Designing a minibinder against LptE

How can a small helical protein grip a surface that is partly charged and partly nonpolar? This site on the LPS-assembly lipoprotein LptE, from Burkholderiales, mixes arginines and aspartates with leucines, small loop residues and exposed backbone. A binder must cover the nonpolar patches while supplying partners for the polar groups it shields from water.

Target sequence: MTLRRRAVLSLASAAALGPLAGCGFHLRQAPTFAFKKIYLNGAPASTLAAELRRNLQAGTGLQVTRELSQRDSSDVILDILQDQRERIVLGYNTNGQVREFQLRVRVRFSLRTPDDREILPSTELLLQQDQSYDESLALAKEQEAQLIYRNLQSDVVQQILRRLAAVRTI

Starting binder: SLEQKIAAVEEFERLFEEGKKKKTRKEIDKVLYELSEIEEKVAEEIDDEDFYYYIFYYYNYAAEKLLKL

Predicted starting complex, target first:
């Protein structure tokens, strides 16, 4: 009696783990694109451009170029039209010191063919996160702000990738 | 060096002023490409992070004005 109940519980636990493993497998697949060669137009030394290049190249088979000689042979041009980090004061304490910021990443992008046919129109992505602030912790808060900006930029990159992957025809 | 930084800013400003006179997107794209080359050279050749971000923000400002964003 007791051994058979333990065997049944063991089988049930194994079955519950199987579907989770299957879901994890699907999350590892690289995105597919309707194009093979992309020209990345913008500020090439920026952290945004570097992150876009890494993500576009990661297991995708996509050729990413910035070389002007390769522009006209590319399938698409990704324009990074704006790339800004912003900080807005949301409020002050009773001593007139900042108590809260809103941190923003503002990116504008578009997608076109080398002969200037629009595929995706100019689109603004504005992502933001509020940060509590305390002047007595200024160094730590600056480090926190840089992490927040990096995380907002990564979200922008994923949103751009998702929109590029949704393009079905050139 | 300060001389390299001054030269980068002067060339950037010359190209930006040239860009304001352009009438087609193709011509503006060429100016923006040339401005982006300055941004890249500053990152590679001038070891000054604050100056790089000055040029990077100037590039973004120039793109906004030339493309009328």
């Amino acid at each position: 009696m007791t051994l058979r109940r333990r065997a049944v519980l063991s089988l049930a636990s194994a079955a519950a783990l199987g579907p989770l493993a299957g879901c994890g497998f699907h999350l590892r697949q690289a995105p597919t694109f309707a194009f093979k060669k992309i020209y990345l137009n913008g500020a090439p030394a920026s952290t945004l451009a570097a992150e876009l290049r890494r993500n576009l190249q990661a297991g995708t088979g996509l050729q990413v170029t910035r070389e002007l000689s390769q522009r006209d042979s590319s399938d698409v041009i990704l324009d990074i039209l704006q790339d800004q980090r912003e900080r807005i004061v949301l409020g002050y304490n009773t001593n007139g010191q900042v108590r809260e910021f809103q941190l923003r990443v503002r990116v504008r992008f578009s997608l076109r063919t080398p002969d200037d046919r629009e595929i995706l129109p100019s689109t603004e992505l504005l992502l933001q996160q509020d940060q509590s602030y305390d002047e007595s912790l200024a160094l730590a808060k600056e480090q926190e702000a840089q992490l927040i900006y990096r995380n907002l930029q990564s979200d922008v990159v994923q949103q751009i990738l998702r929109r590029l992957a949704a393009v079905r025809t050139i | 060096s300060l001389e390299q930084k001054i030269a980068a800013v002067e060339e950037f400003e010359r190209l930006f002023e040239e860009g304001k006179k352009k009438k087609t997107r193709k011509e503006i794209d060429k100016v923006l490409y040339e401005l982006s080359e300055i941004e890249e050279k500053v990152a590679e050749e001038i070891d000054d992070e604050d100056f790089y971000y000055y040029i990077f923000y100037y590039y973004n400002y120039a793109a906004e004005k030339l493309l009328k964003l």

However plausible they seem, all structures and binding effects here are computed predictions, not measurements. Each mutant is built on and compared with the reference, the best design so far. Residues belong to the binder unless assigned to the target or LptE.

1. Problem: What follows from changing Ser36 to Ile in helix 2? Solution: The mutant is predicted to bind far worse. Ser36 hydrogen-bonds to target Arg66, whereas the mutant has no reliable placement on LptE. Isoleucine lacks the hydroxyl and adds bulk, and either could be responsible.

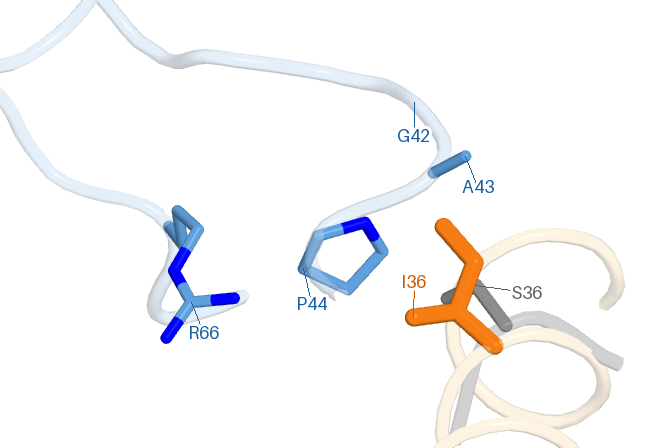
Ser36 to Ile near target Pro44 and Arg66, with the old side chain gray, the new one orange and target residues blue. Throughout, dashed lines are the polar contacts of just the one model drawn; a bond that most other predictions lack is treated as absent in the text.

2. Problem: How does Leu32 to Asn, also in helix 2, fare? Solution: The calculation favors it, and it becomes the reference. Leucine has no consistent partner, and asparagine only grazes target Asn41. Elsewhere, Tyr52 loses its hydrogen bond to the backbone of target Ser46, and Leu69 leaves target Leu81. These contacts do not explain the gain.

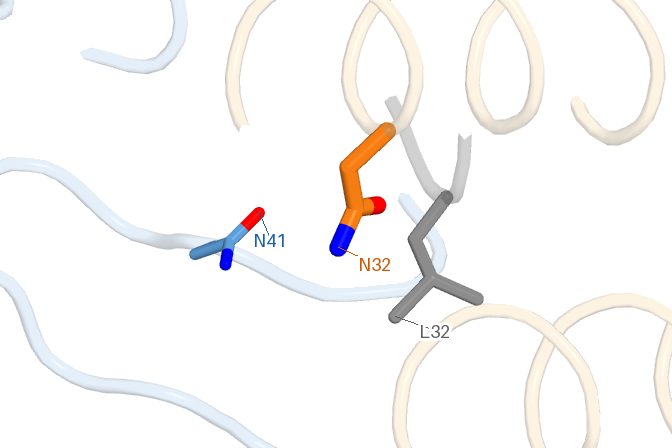
Leu32 to Asn beside target Asn41.

3. Problem: What if Asp29 to Ser is combined with Glu39 to Phe in helix 2? Solution: By the model, binding is far less likely. Asp29 forms salt bridges with target Arg71 and Arg112, while Glu39 lies against target Ala43 and Ala45, hydrogen-bonding to the latter's backbone. The mutant lacks both carboxylates and finds no dependable pose, but neither mutation can be blamed individually.

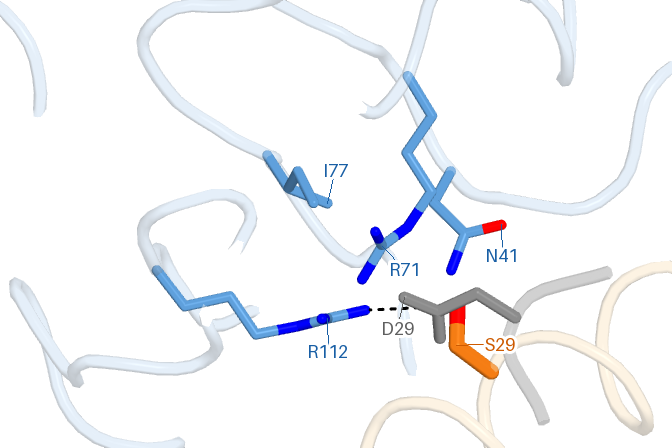
Asp29 to Ser near target Arg71 and Arg112.

4. Problem: What does reversing a charge in helix 2, Arg25 to Asp, do? Solution: Predicted binding is much worse, and the complex becomes uncertain. Arg25 sits near the like-charged target Arg112 but forms a salt bridge with target Asp116. Aspartate would probably repel that acidic partner.

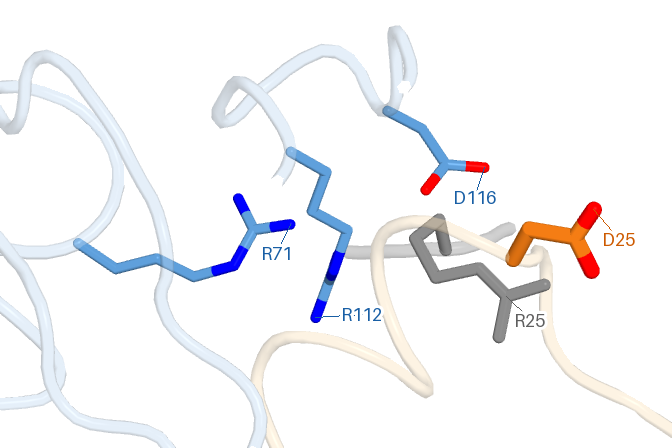
Arg25 to Asp, overlaid on the reference pose, near target Arg112 and Asp116.

5. Problem: How do Asp29 to Glu and, in helix 3, Phe56 to Tyr work together? Solution: The calculation strongly disfavors them. Glu29 keeps the arginine salt bridges but approaches negative target Asp116. Tyr56 retains phenylalanine's packing on target Ala43, Ser46 and Asp83, adding a hydrogen bond to Asp83. Other contacts appear, but Lys30 leaves target Leu68, and Leu67 leaves target Asp79 and Leu81. Repulsion or lost packing may outweigh the gains.

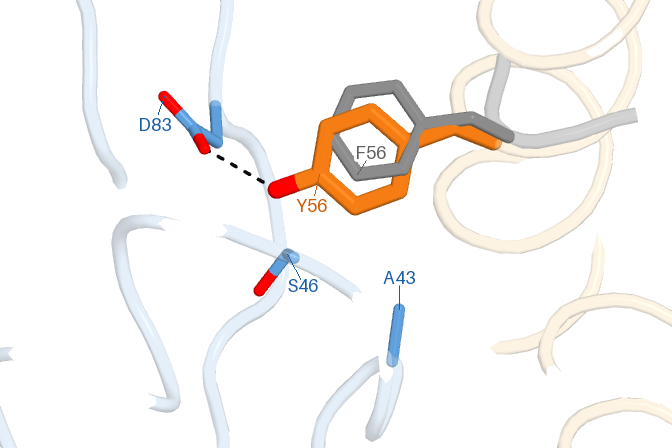
Phe56 to Tyr with target Ala43, Ser46 and Asp83.

6. Problem: What about Arg25 to Lys, which keeps the charge? Solution: This mutant is predicted to bind far worse. Where arginine packs and pairs with target Asp116, lysine yields no trustworthy arrangement. Positive charge alone seems insufficient, and arginine's reach or broad guanidinium group may matter.

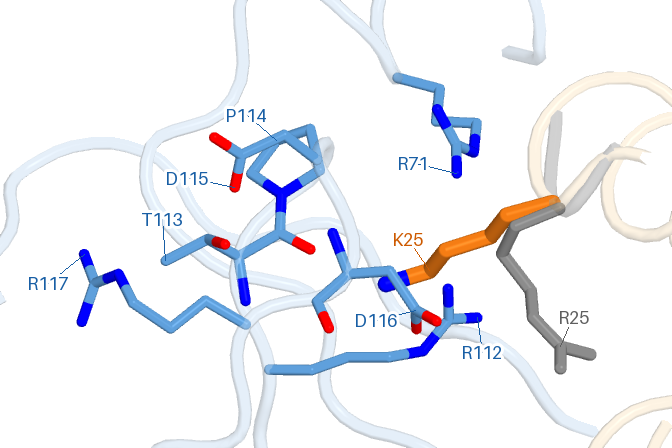
Arg25 to Lys, overlaid on the reference pose, near target Arg112 and Asp116.

7. Problem: What is the effect of Tyr33 to Met in helix 2? Solution: The model makes binding much less likely. Tyr33 rests against target Leu68, and with methionine the binder's position is unclear. A flexible chain may be a poor substitute for a broad, rigid ring.

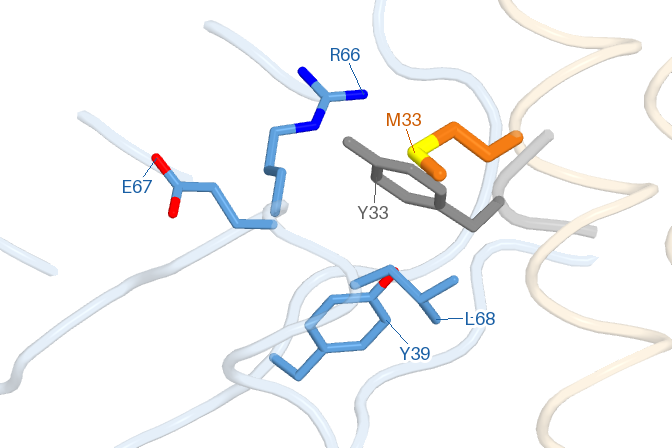
Tyr33 to Met near target Arg66 and Leu68.

8. Problem: What comes of Tyr52 to Leu with Phe56 to His, both in helix 3? Solution: The pair is heavily disfavored by the calculation. Tyr52 packs on target Ala45, but leucine finds no steady partner. His56 touches target Asp83 and hydrogen-bonds to its backbone, giving up phenylalanine's contacts with target Ala43 and Ser46. Glu39 also loses its backbone bond to target Ala45, so a looser hold on that loop may be the cause.

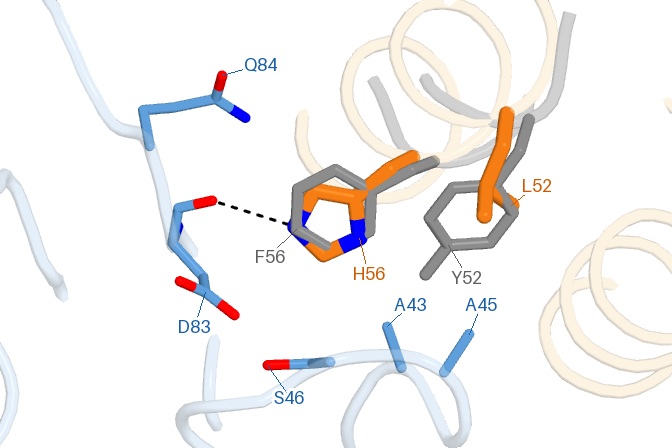
Tyr52 to Leu and Phe56 to His near target Ala45, Ser46 and Asp83.

9. Problem: And if Phe56 to His accompanies Glu40 to Leu in helix 2? Solution: This mutant is predicted to bind better and becomes the reference. Glu40 touches target Pro44 and pairs with target Arg66, whereas Leu40 packs on target Ala45. Ser36 and Glu37 now engage that arginine, and Tyr52 regains its backbone bond to target Ser46. His56 hydrogen-bonds to both the backbone and side chain of target Asp83. The credit cannot be divided, though the previous mutant's drop now seems more attributable to losing Tyr52.

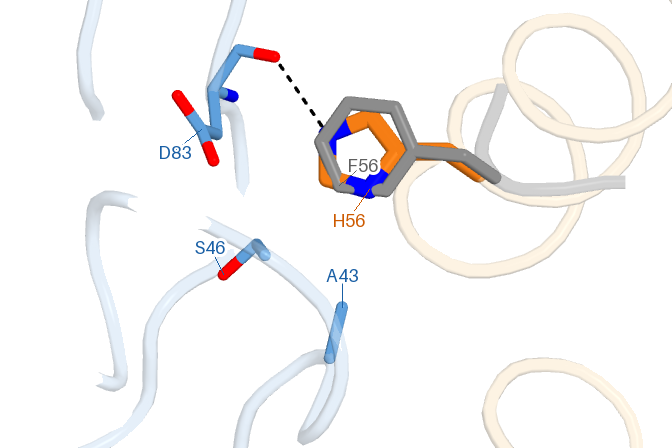
Phe56 to His with target Ala43, Ser46 and Asp83.

10. Problem: How does the interface respond to Glu39 to Arg? Solution: Binding is far less likely, by the model. Arginine reaches the backbone of target Gly42 but abandons glutamate's contacts with target Ala43 and Ala45. Tyr52 also leaves the loop, and Ser36 releases target Arg66. A carboxylate, able to accept hydrogen bonds from backbone amides, probably suits this loop better.

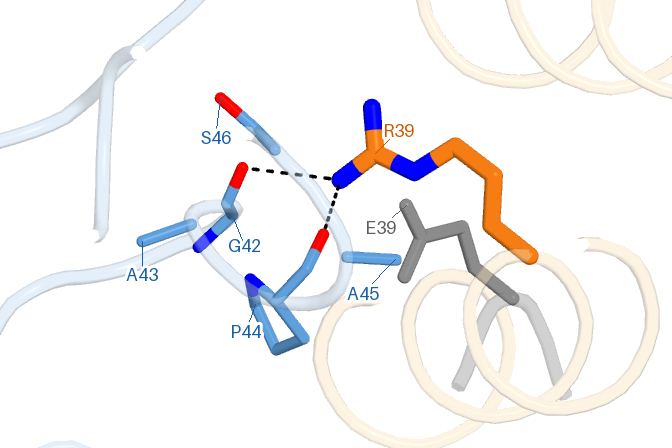
Glu39 to Arg beside the target loop from Gly42 to Ser46.

11. Problem: What do Lys30 to Arg and Ser36 to Lys do in helix 2? Solution: The calculation sharply disfavors them and gives no convincing complex. In the reference, Lys30 lies on target Leu68, while Ser36 touches target Pro44 and hydrogen-bonds to target Arg66. Lys36 could crowd this spot and repel the arginine, although Arg30 may contribute.

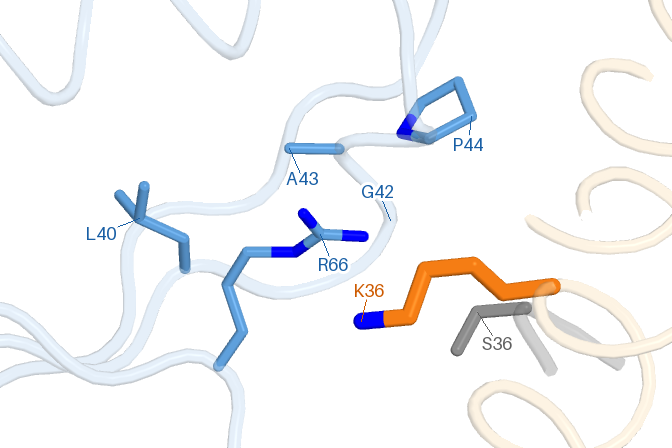
Ser36 to Lys near target Pro44 and Arg66.

12. Problem: What happens with His56 to Met? Solution: Predicted binding is about the same, so histidine stays. Methionine gives up the hydrogen bonds to target Asp83 but packs against it and target Ser46, while Glu39 gains contact with target Pro44. Packing apparently can replace polar bonding here.

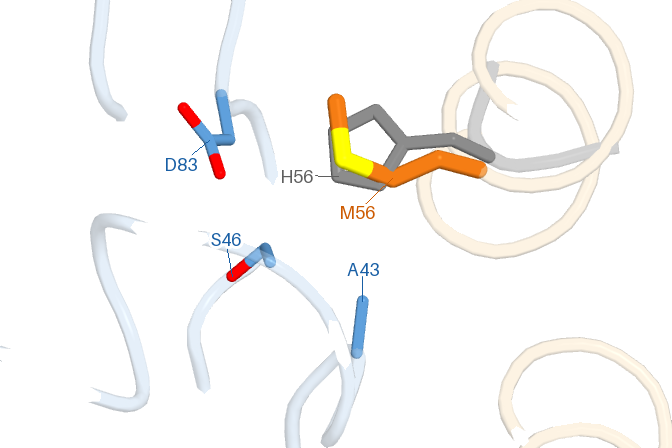
His56 to Met near target Ser46 and Asp83.

13. Problem: What does Leu40 to Ala change? Solution: The mutant is predicted to bind worse. Leucine packs on target Ala45, whereas alanine only brushes it and target Pro44. Glu39 and Tyr52 lose some loop contacts, and Glu64 leaves target Leu81. Leucine's bulk probably helps seat the binder against the loop.

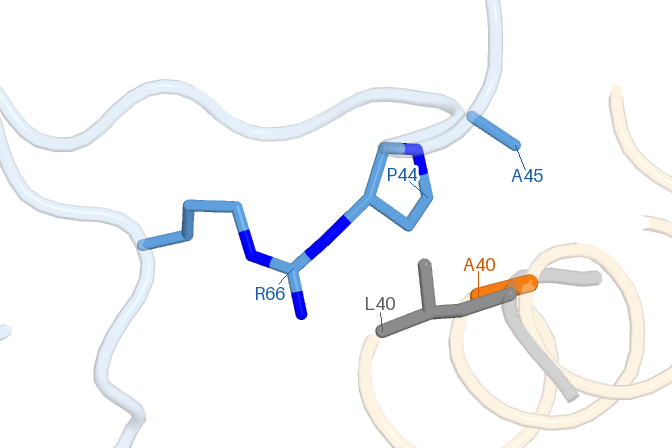
Leu40 to Ala near target Pro44 and Ala45.

14. Problem: How does Asn32 to His fare alongside Glu37 to Asp in helix 2? Solution: The mutant is much less likely to bind, by the model. His32 turns a glancing contact with target Asn41 into a hydrogen bond, but the shorter Asp37 scarcely reaches target Arg66. The lost salt bridge is a plausible cause, though this pair cannot prove it.

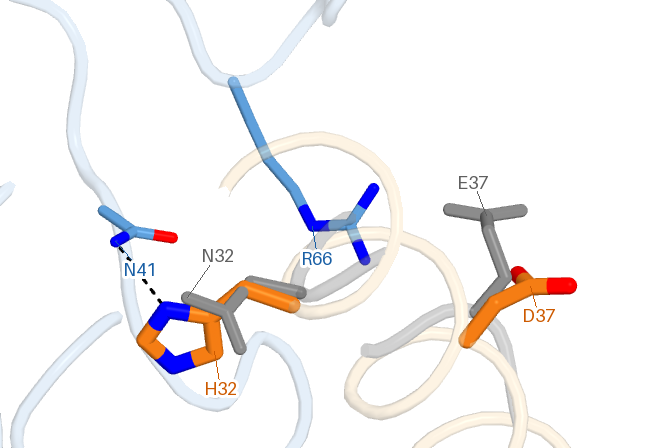
Asn32 to His and Glu37 to Asp with target Asn41 and Arg66.

15. Problem: What results from Glu64 to Tyr in helix 3? Solution: The calculation has no real preference, and the reference stands. Both residues touch target Leu81, and tyrosine replaces a salt bridge to target Arg108 with packing against it. Tyr52 loses its bond to target Ser46. The exchanges seem to balance.

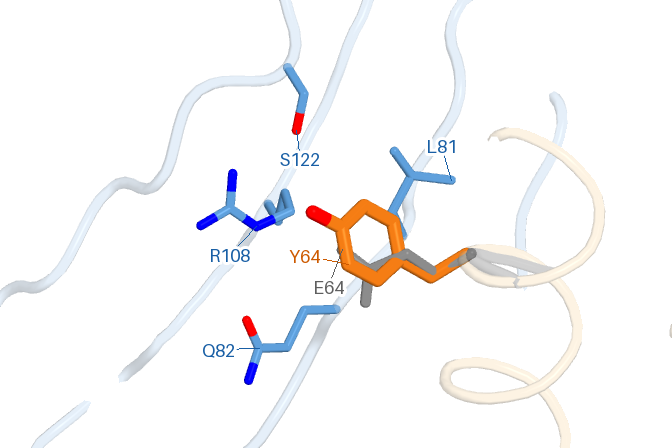
Glu64 to Tyr near target Leu81 and Arg108.

16. Problem: What about Asn60 to Phe in helix 3? Solution: It is favored by the calculation and becomes the reference. Asparagine touches only target Gln82, whereas phenylalanine spreads across target Ala43 and the strand from Ile80 to Asp83. Arg25 gains a salt bridge to target Asp79, and Glu39 a backbone bond to target Ser46. The broader packing appears to outweigh the loss of Glu64's contacts and His56's bond to the side chain of target Asp83.

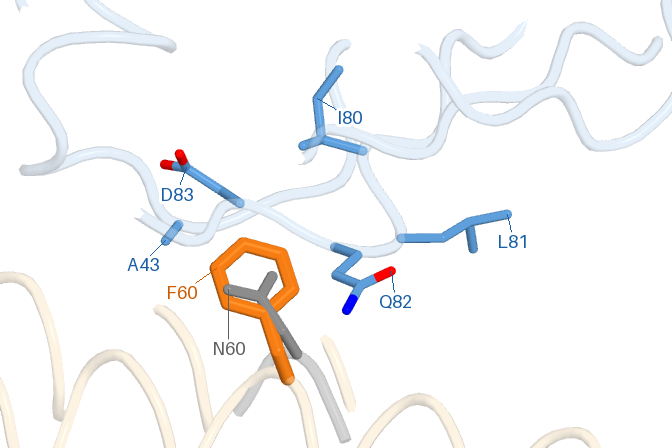
Asn60 to Phe with target Ala43 and Ile80 to Asp83.

17. Problem: What is the outcome of Arg25 to Glu? Solution: The mutant is predicted to bind far worse, with no reliable pose. Arg25 now bridges target Asp79 and Asp116, both of which glutamate would be expected to repel.

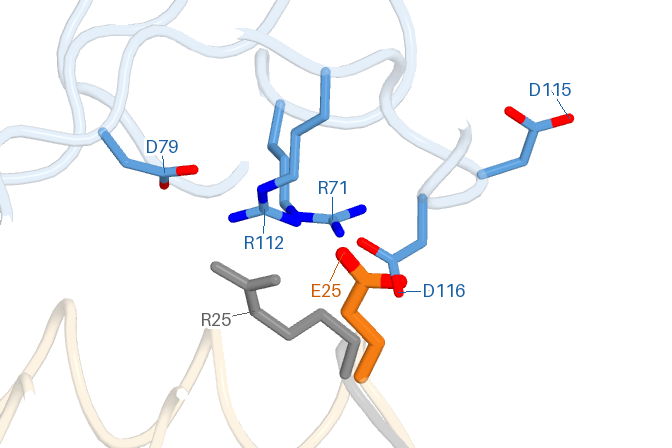
Arg25 to Glu, overlaid on the reference pose, near target Asp79, Arg112 and Asp116.

The best design carries Leu32 to Asn, Glu40 to Leu, Phe56 to His and Asn60 to Phe. It is predicted to bind far better than the start, with a confidently modelled interface.

Final binder: SLEQKIAAVEEFERLFEEGKKKKTRKEIDKVNYELSEIELKVAEEIDDEDFYYYIHYYYFYAAEKLLKL

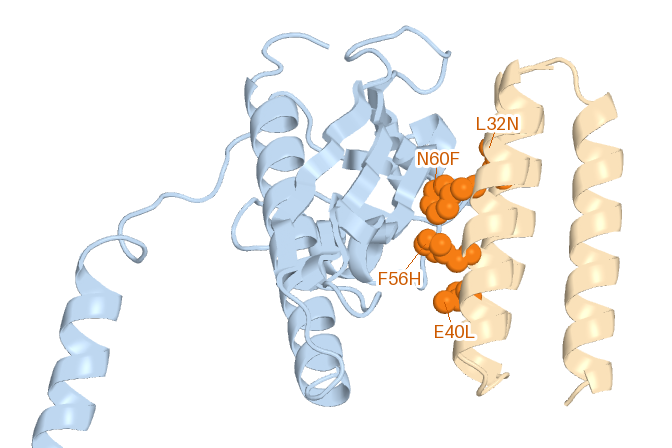
The final complex, with the target pale blue, the binder pale orange and side chains that differ from the start as orange spheres.

What does LptE want from a binder? At its charged patch, the predictions favor Arg25 facing target Asp79 and Asp116, with Asp29 facing target Arg71 and Arg112. They favor Tyr33's ring on target Leu68 and a small, polar Ser36 beside target Arg66. Along the loop around target Ala45, they favor Glu39's carboxylate and Leu40's nonpolar bulk, and on the neighboring strand, Phe60's broad ring. The evidence for Asp29, Tyr52 on the loop and Glu37 reaching target Arg66 comes only from paired mutations. Asn32 is preferred to leucine for unclear reasons, while position 56 accepts histidine or methionine and position 64 glutamate or tyrosine.

The predictions argue against lysine or acids at 25, methionine at 33, bulky residues at 36, arginine at 39 and alanine at 40. They also warn against trading an established salt bridge or packing contact for a new hydrogen bond without checking the rest of the interface.